# Reshaping a minibinder against an alpha-glucosidase C-terminal domain

The starting design is a 65-residue helical minibinder that lays its first and third helices against an alpha-glucosidase C-terminal domain-containing protein from Jeotgalibaca porci, possibly just one domain of it.

Target sequence: NVEKEIADGKIFPYYQKLIQLRKEMPLISDGSYKGILLDDKEVYAYVREKDGQRLLVLNHFYGTDYTLTLPEEYVDEAAEVVIGNYETACLQKEMTLRPYETVAFLLK

Starting binder: NKEKEEKKRQIQSIILMMDFFQGNYVDKKSLKKLKSLLKKGEYKKAIKLGKKILEEILKKKRKNQ

Predicted complex (target, then binder):
Amino acid sequence: NVEKEIADGKIFPYYQKLIQLRKEMPLISDGSYKGILLDDKEVYAYVREKDGQRLLVLNHFYGTDYTLTLPEEYVDEAAEVVIGNYETACLQKEMTLRPYETVAFLLK
Amino acid sequence: NKEKEEKKRQIQSIILMMDFFQGNYVDKKSLKKLKSLLKKGEYKKAIKLGKKILEEILKKKRKNQ
Repeated sequence: NVEKEIADGKIFPYYQKLIQLRKEMPLISDGSYKGILLDDKEVYAYVREKDGQRLLVLNHFYGTDYTLTLPEEYVDEAAEVVIGNYETACLQKEMTLRPYETVAFLLK
Repeated sequence: NKEKEEKKRQIQSIILMMDFFQGNYVDKKSLKKLKSLLKKGEYKKAIKLGKKILEEILKKKRKNQ
């Protein structure tokens, strides 16, 4: 059934990857937390920081495309995608988040 | 097929958001319930609870400005 296919093929690897990221990135468990884009009505966003590493997380939990303007301090088109639920993503000034997109970038 | 892909995106998003990236801003009781629903394969219930949690977070961030 559909629920089993989701669990078997697409979801379990996310659990495995998140467990590994927690082991590799102390900021996920011990880092600071700073909410950003606080006025935005659709996007939940925050930055985690520890020891000079910064992780930017963006979450859009709605079924349409949504375009936002990132504060310039968080724009980094070379930023590495640490994990996300779409195959590619880029951290740019004018961002379009896709339906139900969550993505985490490692900032410089 | 579109509905199946959307449900998959919703579940992936909930997992990514709830487990590892929210720092100290986590409702621990709701997170435990959400993880239990995901483990049991109760994905429709998990999506509903995840959306409720996110809407509460969005409301709280606007009030605390």

Helix 1 makes most of the contacts. Binder S13 hydrogen-bonds to target N59 and T102, while binder F21 sits among target I28, Y46, L55, V57, I83 and A104. Binder Q10, S13, I14, K51 and L54 gather around target F61, and binder K61 hydrogen-bonds to the backbone of the target loop running from L37 to V43.

All structures and binding outcomes here are computed predictions, not measurements. Each step makes replacements in the working design, the best binder so far. Residues belong to the binder unless identified as the target's.

## 1. Q to P at position 22, L to Y at position 58

This binder is predicted to bind more weakly than the starting design. Y58 gains a hydrogen bond to target N59 but gives up the leucine's contacts with target E42 and Y62. P22 settles against target Y33 and R48. Either replacement could be responsible.

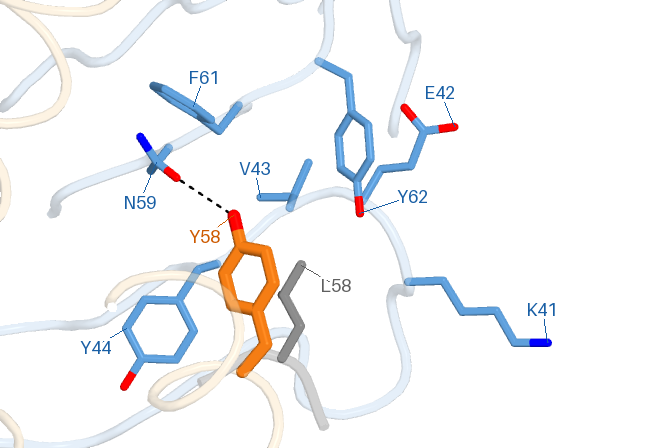
L to Y at position 58 near target E42, Y44, N59 and Y62, with the old side chain gray, the new one orange and target residues blue. These views use one predicted model apiece and draw its polar contacts as dashes; the text follows the consensus of the predictions, so the two can differ.

## 2. K to I at position 8, G to R at position 41, E to K at position 55

For predicted binding, this combination is detrimental. I8 removes a positive charge beside target K10, R41 forms a salt bridge with target D8, and position 55 stays off the interface. That looks favorable, though K7 loses its salt bridge to target E3. The contacts offer no clear explanation.

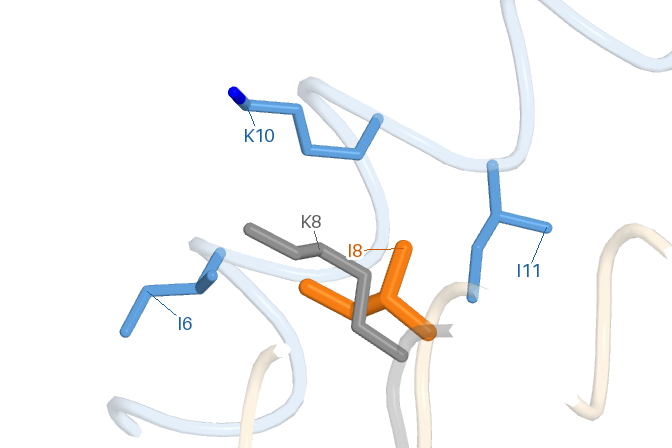
K to I at position 8, beside target I6, K10 and I11.

## 3. D to M at position 19, Q to P at position 22

With these replacements, the modelled binder holds the target far less firmly. M19 reaches target L18, I19 and R22, where the aspartate only grazed target Y15, but K4, K7 and K8 lose contacts. Proline has now appeared in two losses and may constrain the loop after helix 1 unfavorably.

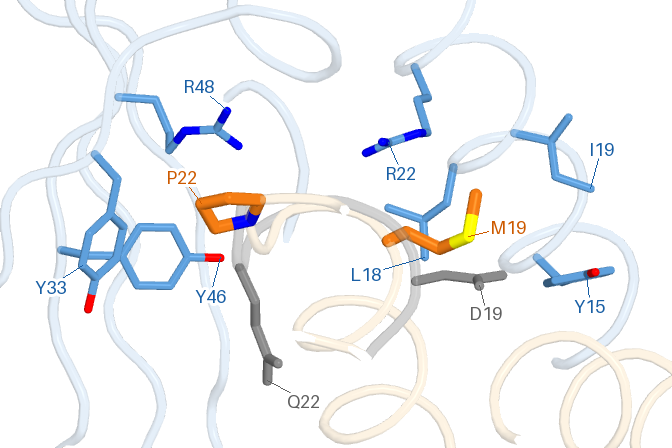
D to M at position 19 and Q to P at position 22, with target L18, I19, R22, Y33 and R48.

## 4. K to I at position 8, S to P at position 13, D to M at position 19

The variant is expected to fall short of the working design. I8 and M19 both find nonpolar contacts, but P13 cannot make the serine's hydrogen bonds to target N59 and T102. Proline also tends to distort a helix, making it a plausible culprit.

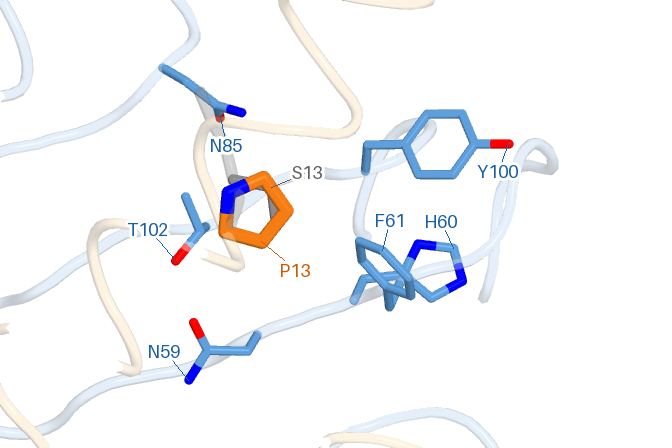
S to P at position 13, with target N59, F61, Y100 and T102.

## 5. E to R at position 6, Y to L at position 43

Computed binding is weaker than the working design's. E6 hydrogen-bonded to target Y100, and Y43 rested on target A7 and I11. Neither new side chain keeps a steady contact, and the binder shifts, suggesting that one or both originals help position it.

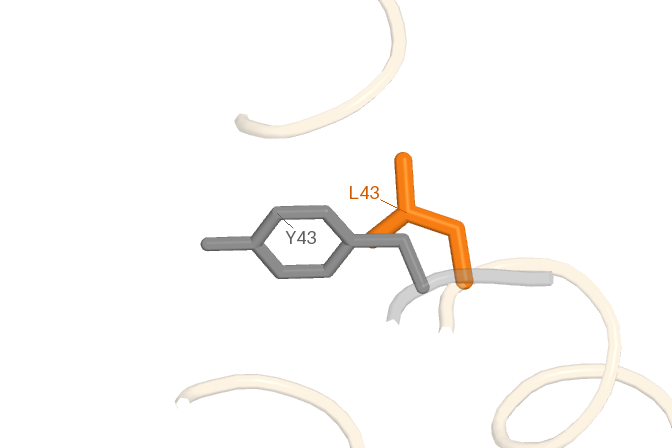
Y to L at position 43, with the old binder superimposed on the new pose.

## 6. S to E at position 13, K to S at position 44, K to E at position 61

These replacements are severely detrimental to predicted binding, and the binder cannot be placed reliably. K44 hardly met the target, so I suspect the glutamates. One puts a larger, charged group in the serine's site, and the other cannot donate hydrogen bonds to the target backbone as lysine can.

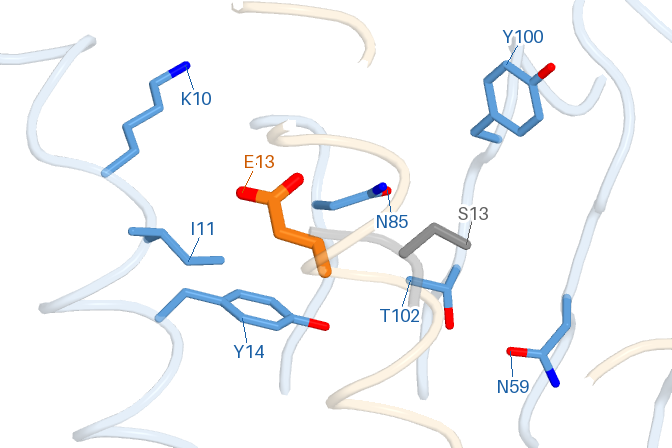
S to E at position 13, with target Y14, N59, N85 and T102.

## 7. F to N at position 21, G to R at position 41

With this pair, the binder is predicted to hold the target more firmly, and it becomes the working design. N21 gives up the phenylalanine's hydrophobic patch and hydrogen-bonds to target Y44. The patch stays covered, because neighboring F20 now lies against target L55, V57, I83 and A104, with a backbone hydrogen bond to target R48.

R41 touches target A7, and D19 gains a salt bridge to target R22. The rearrangement around F20 is an attractive explanation, although neither replacement is tested alone.

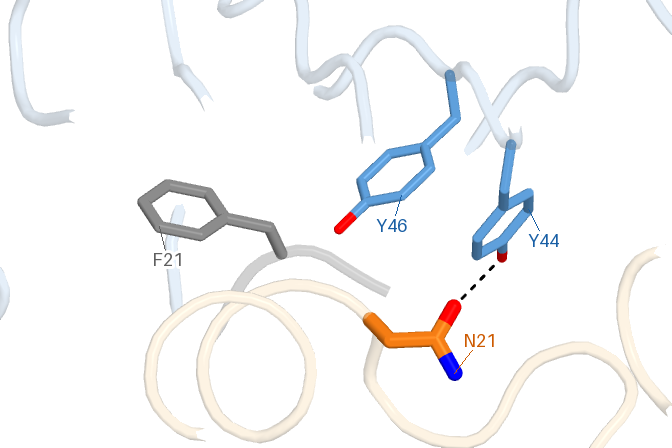
F to N at position 21 near target Y44 and Y46, with the old binder superimposed on the new pose.

## 8. G to D at position 23, L to Y at position 58

This variant is expected to trail the working design. D23 adds a salt bridge to target R22. However, the leucine touched target K41, E42, V43, Y44 and Y62, and of these the tyrosine keeps only Y44. As in step 1, the ring seems a poorer fit against this loop.

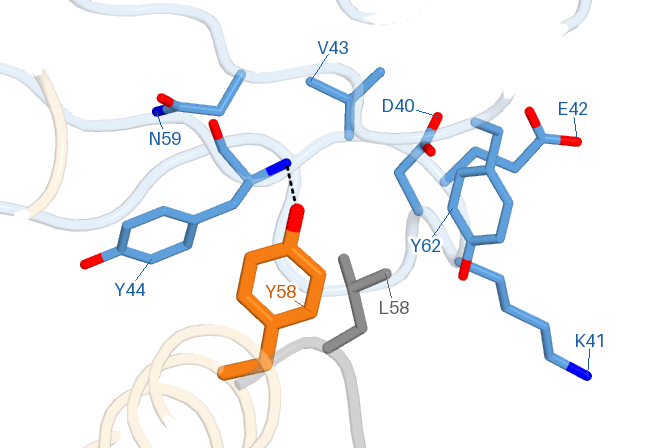
L to Y at position 58, with target K41, E42, V43, Y44 and Y62.

## 9. F to Y at position 20, R to L at position 41

This binder is predicted to bind about as strongly as the working design, which stays unchanged. Y20 retains much of the hydrophobic patch but loses target I83 and A104, while L41 touches target K4 and A7. The patch appears to tolerate an added hydroxyl.

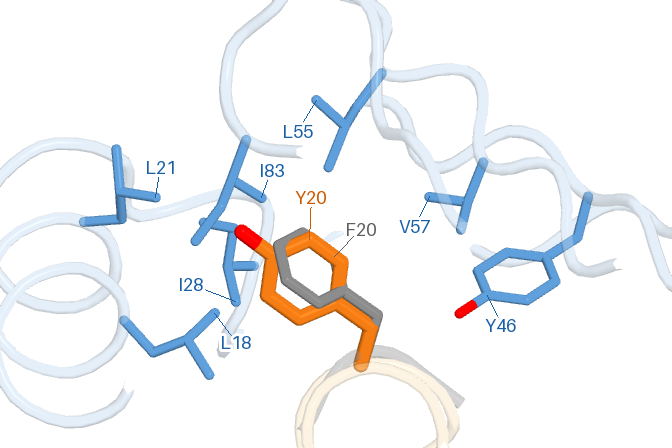
F to Y at position 20, among target L18, I28, Y46, L55 and V57.

## 10. I to M at position 15, D to M at position 19, R to L at position 41

For predicted binding, these replacements are beneficial, and all three are carried forward. I15 touched only target Y15, whereas the longer, flexible M15 spans target I11, Y14 and Y15. M19 trades a salt bridge for packing against target L18, I19 and R22, keeping the backbone hydrogen bond to that arginine. L41 meets target F12.

Better coverage of this largely nonpolar target helix probably helps. Since M19 also appears in the losses at steps 3 and 4, any benefit from it may depend on its company.

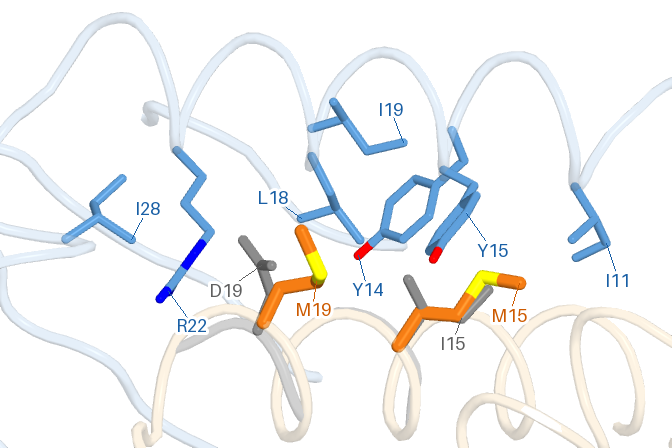
I to M at position 15 and D to M at position 19, along target I11, Y14, Y15, L18, I19 and R22.

## 11. F to D at position 20, Q to F at position 22, L to Y at position 54

With these changes, the modelled binder holds the target about as firmly, and none is kept. D20 abandons the hydrophobic patch for a hydrogen bond to target Y46 and a salt bridge to target R48, while F22 loses contact with that arginine. Y54 reaches beyond target F61 to add packing and hydrogen bonds to the target backbone. Gains and losses may cancel.

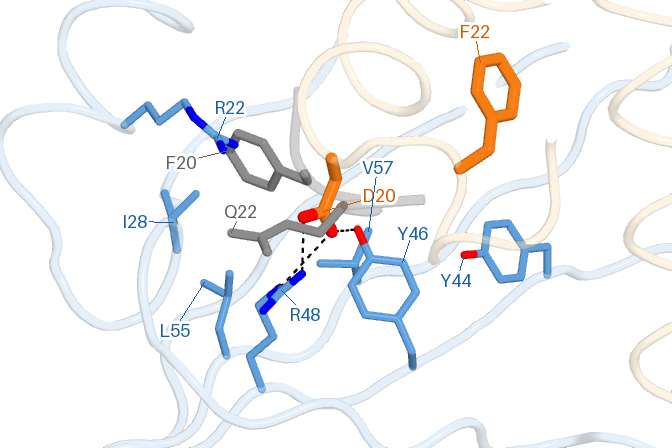
F to D at position 20 and Q to F at position 22, with target I28, Y44, Y46 and R48.

## 12. M to L at position 15, N to M at position 21, R to A at position 62

The variant is expected to fall far short of the working design. L15 no longer reaches target I11, M21 lacks the asparagine's hydrogen bond to target Y44, and A62 loses target D39 and K41. Each replacement gives something up, so the blame cannot be apportioned.

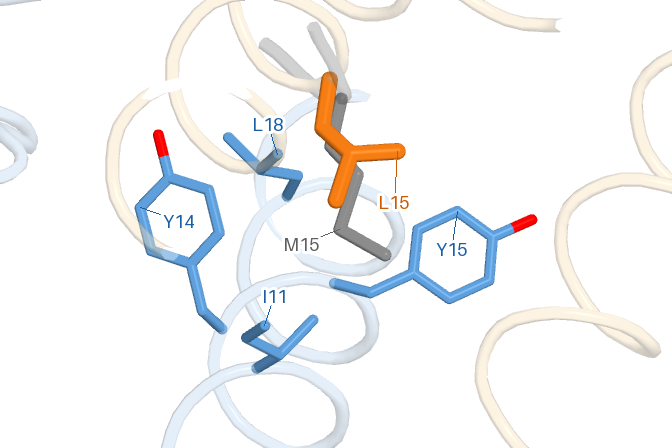
M to L at position 15, beside target I11, Y14, Y15 and L18.

## 13. K to Y at position 4, N to I at position 21, Y to S at position 43

Predicted binding is weaker than the working design's. Y4 forfeits the lysine's salt bridge to target E5, S43 loses target A7, and I21 cannot offer a side-chain hydrogen bond to target Y44. The binder shifts, and Q10, S13 and I14 all come off target F61.

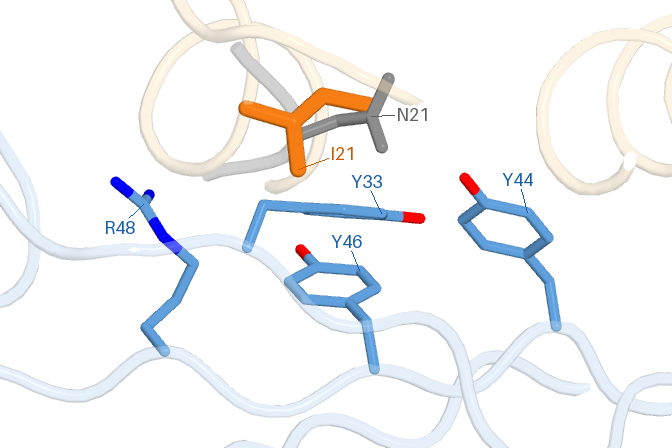
N to I at position 21, with target Y33, Y44, Y46 and R48.

## 14. I to N at position 11, L to F at position 41, K to W at position 61

This set is strongly detrimental to computed binding. F41 still meets target F12, but polar N11 leaves target I11. W61 lies against the target loop without the lysine's hydrogen bonds to its backbone. The pose moves, perhaps because both helices lose a foothold.

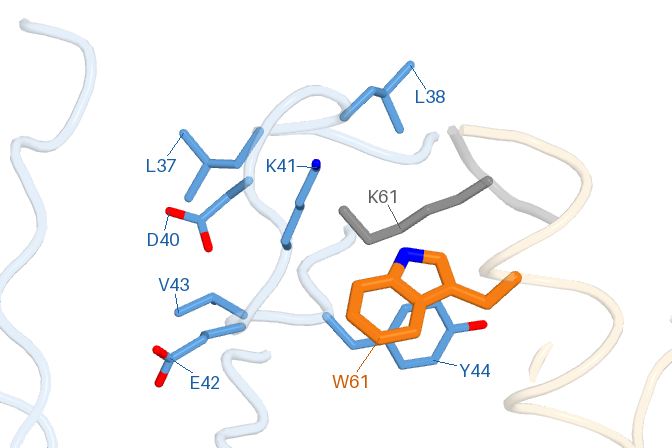
K to W at position 61, beside target L37, L38, D40, V43 and Y44.

## 15. Q to W at position 10, F to Y at position 20

With this pair, the binder is predicted to hold the target much less firmly. W10 keeps target Y100 but loses target F61, as does I14. Y20 covers less of the hydrophobic patch and hydrogen-bonds to the backbone of target L18. Because Y20 is tolerated in step 9, the bulky tryptophan is the likelier problem.

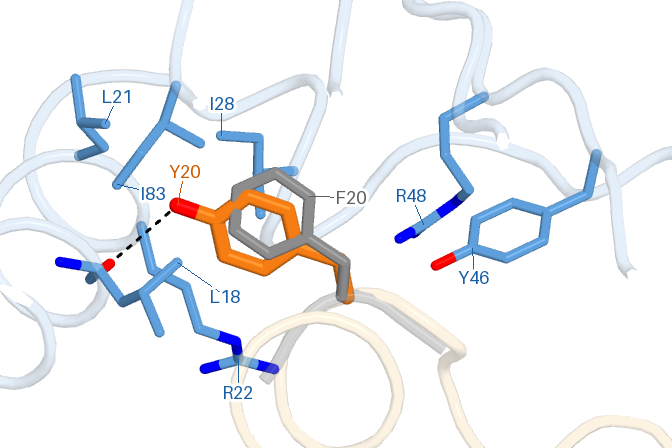
F to Y at position 20, with target L18, I28, Y46 and R48.

## 16. M to R at position 17, Q to K at position 22

The variant is expected to bind far less well than the working design. R17 presses against target N59, which the methionine only brushed, and position 22 moves from target R48 to target Y33. Q10, S13 and I14 lose target F61. Added positive charge may sit poorly in this part of the interface.

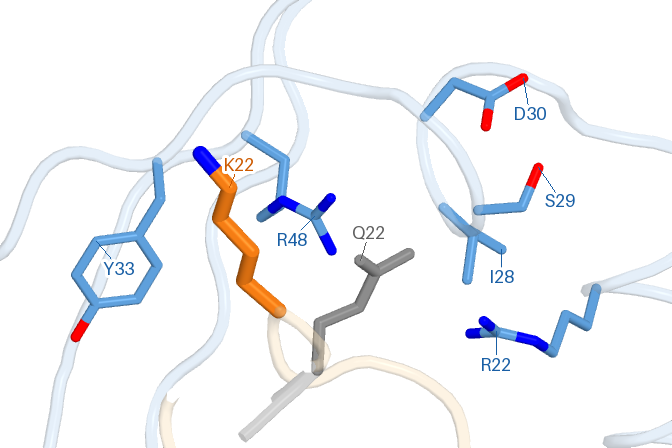
Q to K at position 22, near target R22, Y33 and R48.

## 17. K to A at position 4, Q to R at position 10, L to F at position 58

This binder's computed binding is much weaker than the working design's. A4 loses the salt bridge to target E5. F58 exchanges target Y62 for target F61, while R10, S13, I14 and K51 all lose that ring. The larger residues at positions 10 and 58 may disturb the packing around it.

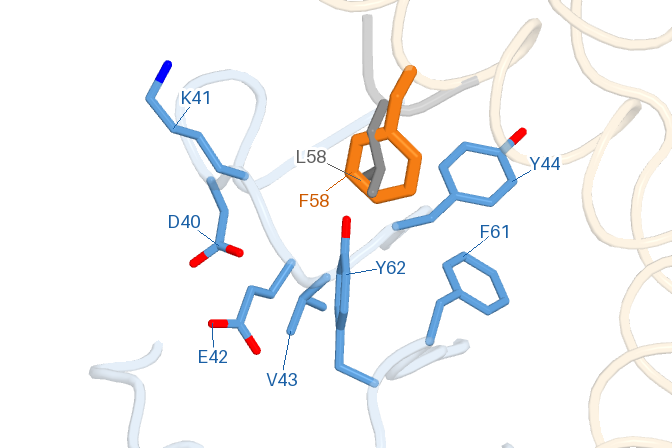
L to F at position 58, with target E42, Y44, F61 and Y62.

## 18. E to Q at position 6, I to T at position 14

For predicted binding, this pair is highly detrimental. Q6 only grazes target Y100, where the glutamate rested. Smaller, more polar T14 no longer reaches target F61, and Q10 loses it too, again suggesting that this ring needs close nonpolar cover.

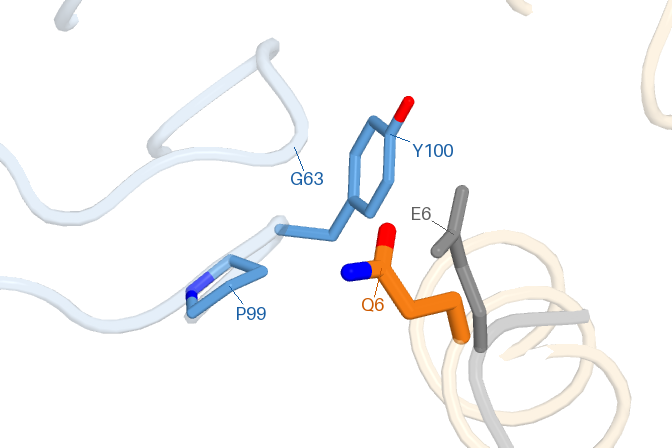
E to Q at position 6, near target G63, P99 and Y100.

## 19. F to Y at position 20, K to H at position 51

With these replacements, the modelled binder holds the target about as firmly, so the working design stands. H51 keeps the lysine's contact with target F61. Y20 makes the same contacts as in step 15, which strengthens the case against the tryptophan there.

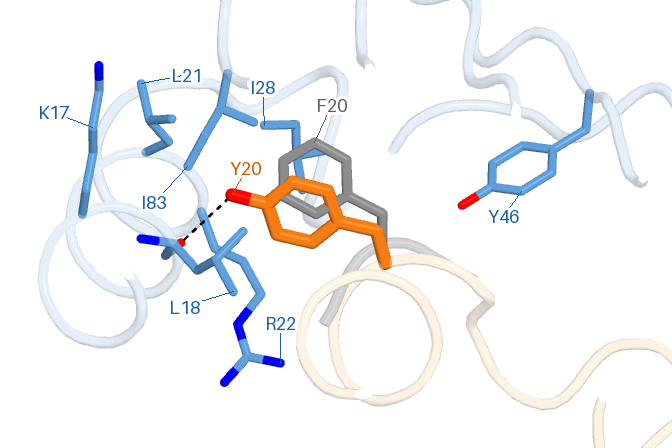
F to Y at position 20, among target L18, L21, I28 and Y46.

## What the predictions favor

The best design comes from step 10 and is predicted to bind far better than the start. It carries I to M at position 15, D to M at position 19, F to N at position 21 and G to L at position 41.

Final binder: NKEKEEKKRQIQSIMLMMMFNQGNYVDKKSLKKLKSLLKKLEYKKAIKLGKKILEEILKKKRKNQ

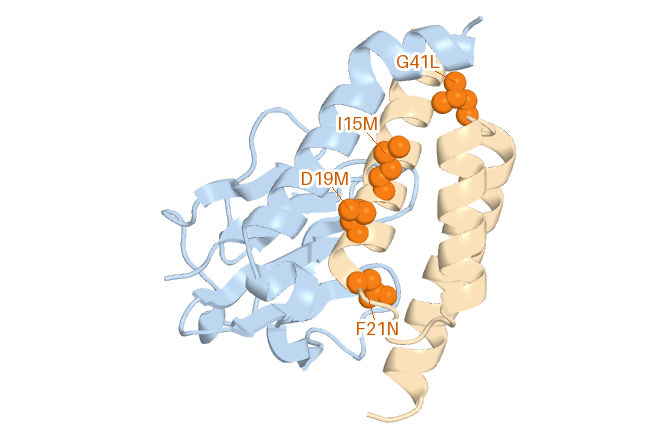
The final complex, with the target pale blue, the binder pale orange and side chains that differ from the start as orange spheres.

Because replacements always come in groups, single-position preferences are inferences. The predictions most consistently favor keeping target F61 enclosed, with glutamine at position 10, a small hydrogen-bonding serine at 13 and nonpolar isoleucine at 14, backed by positions 51 and 54. Many of the largest losses loosen this cluster.

Along the target helix from I11 to R22, they favor flexible nonpolar side chains: methionines at binder positions 15 and 19, with leucine at 41. An aromatic ring at 20 suits the hydrophobic patch, although aspartate breaks even alongside F22 and Y54. At 21, they favor asparagine, hydrogen-bonded to target Y44. On helix 3, leucine at 58 and lysine at 61 suit the target loop, supplying packing and hydrogen bonds respectively.

The changes to avoid, since they appear only in designs with weaker predicted binding, are proline at 13 or 22, bulkier residues at 10, aromatic rings at 58, charge at 13 or 17, and removal of K4, E6, Y43 or K61.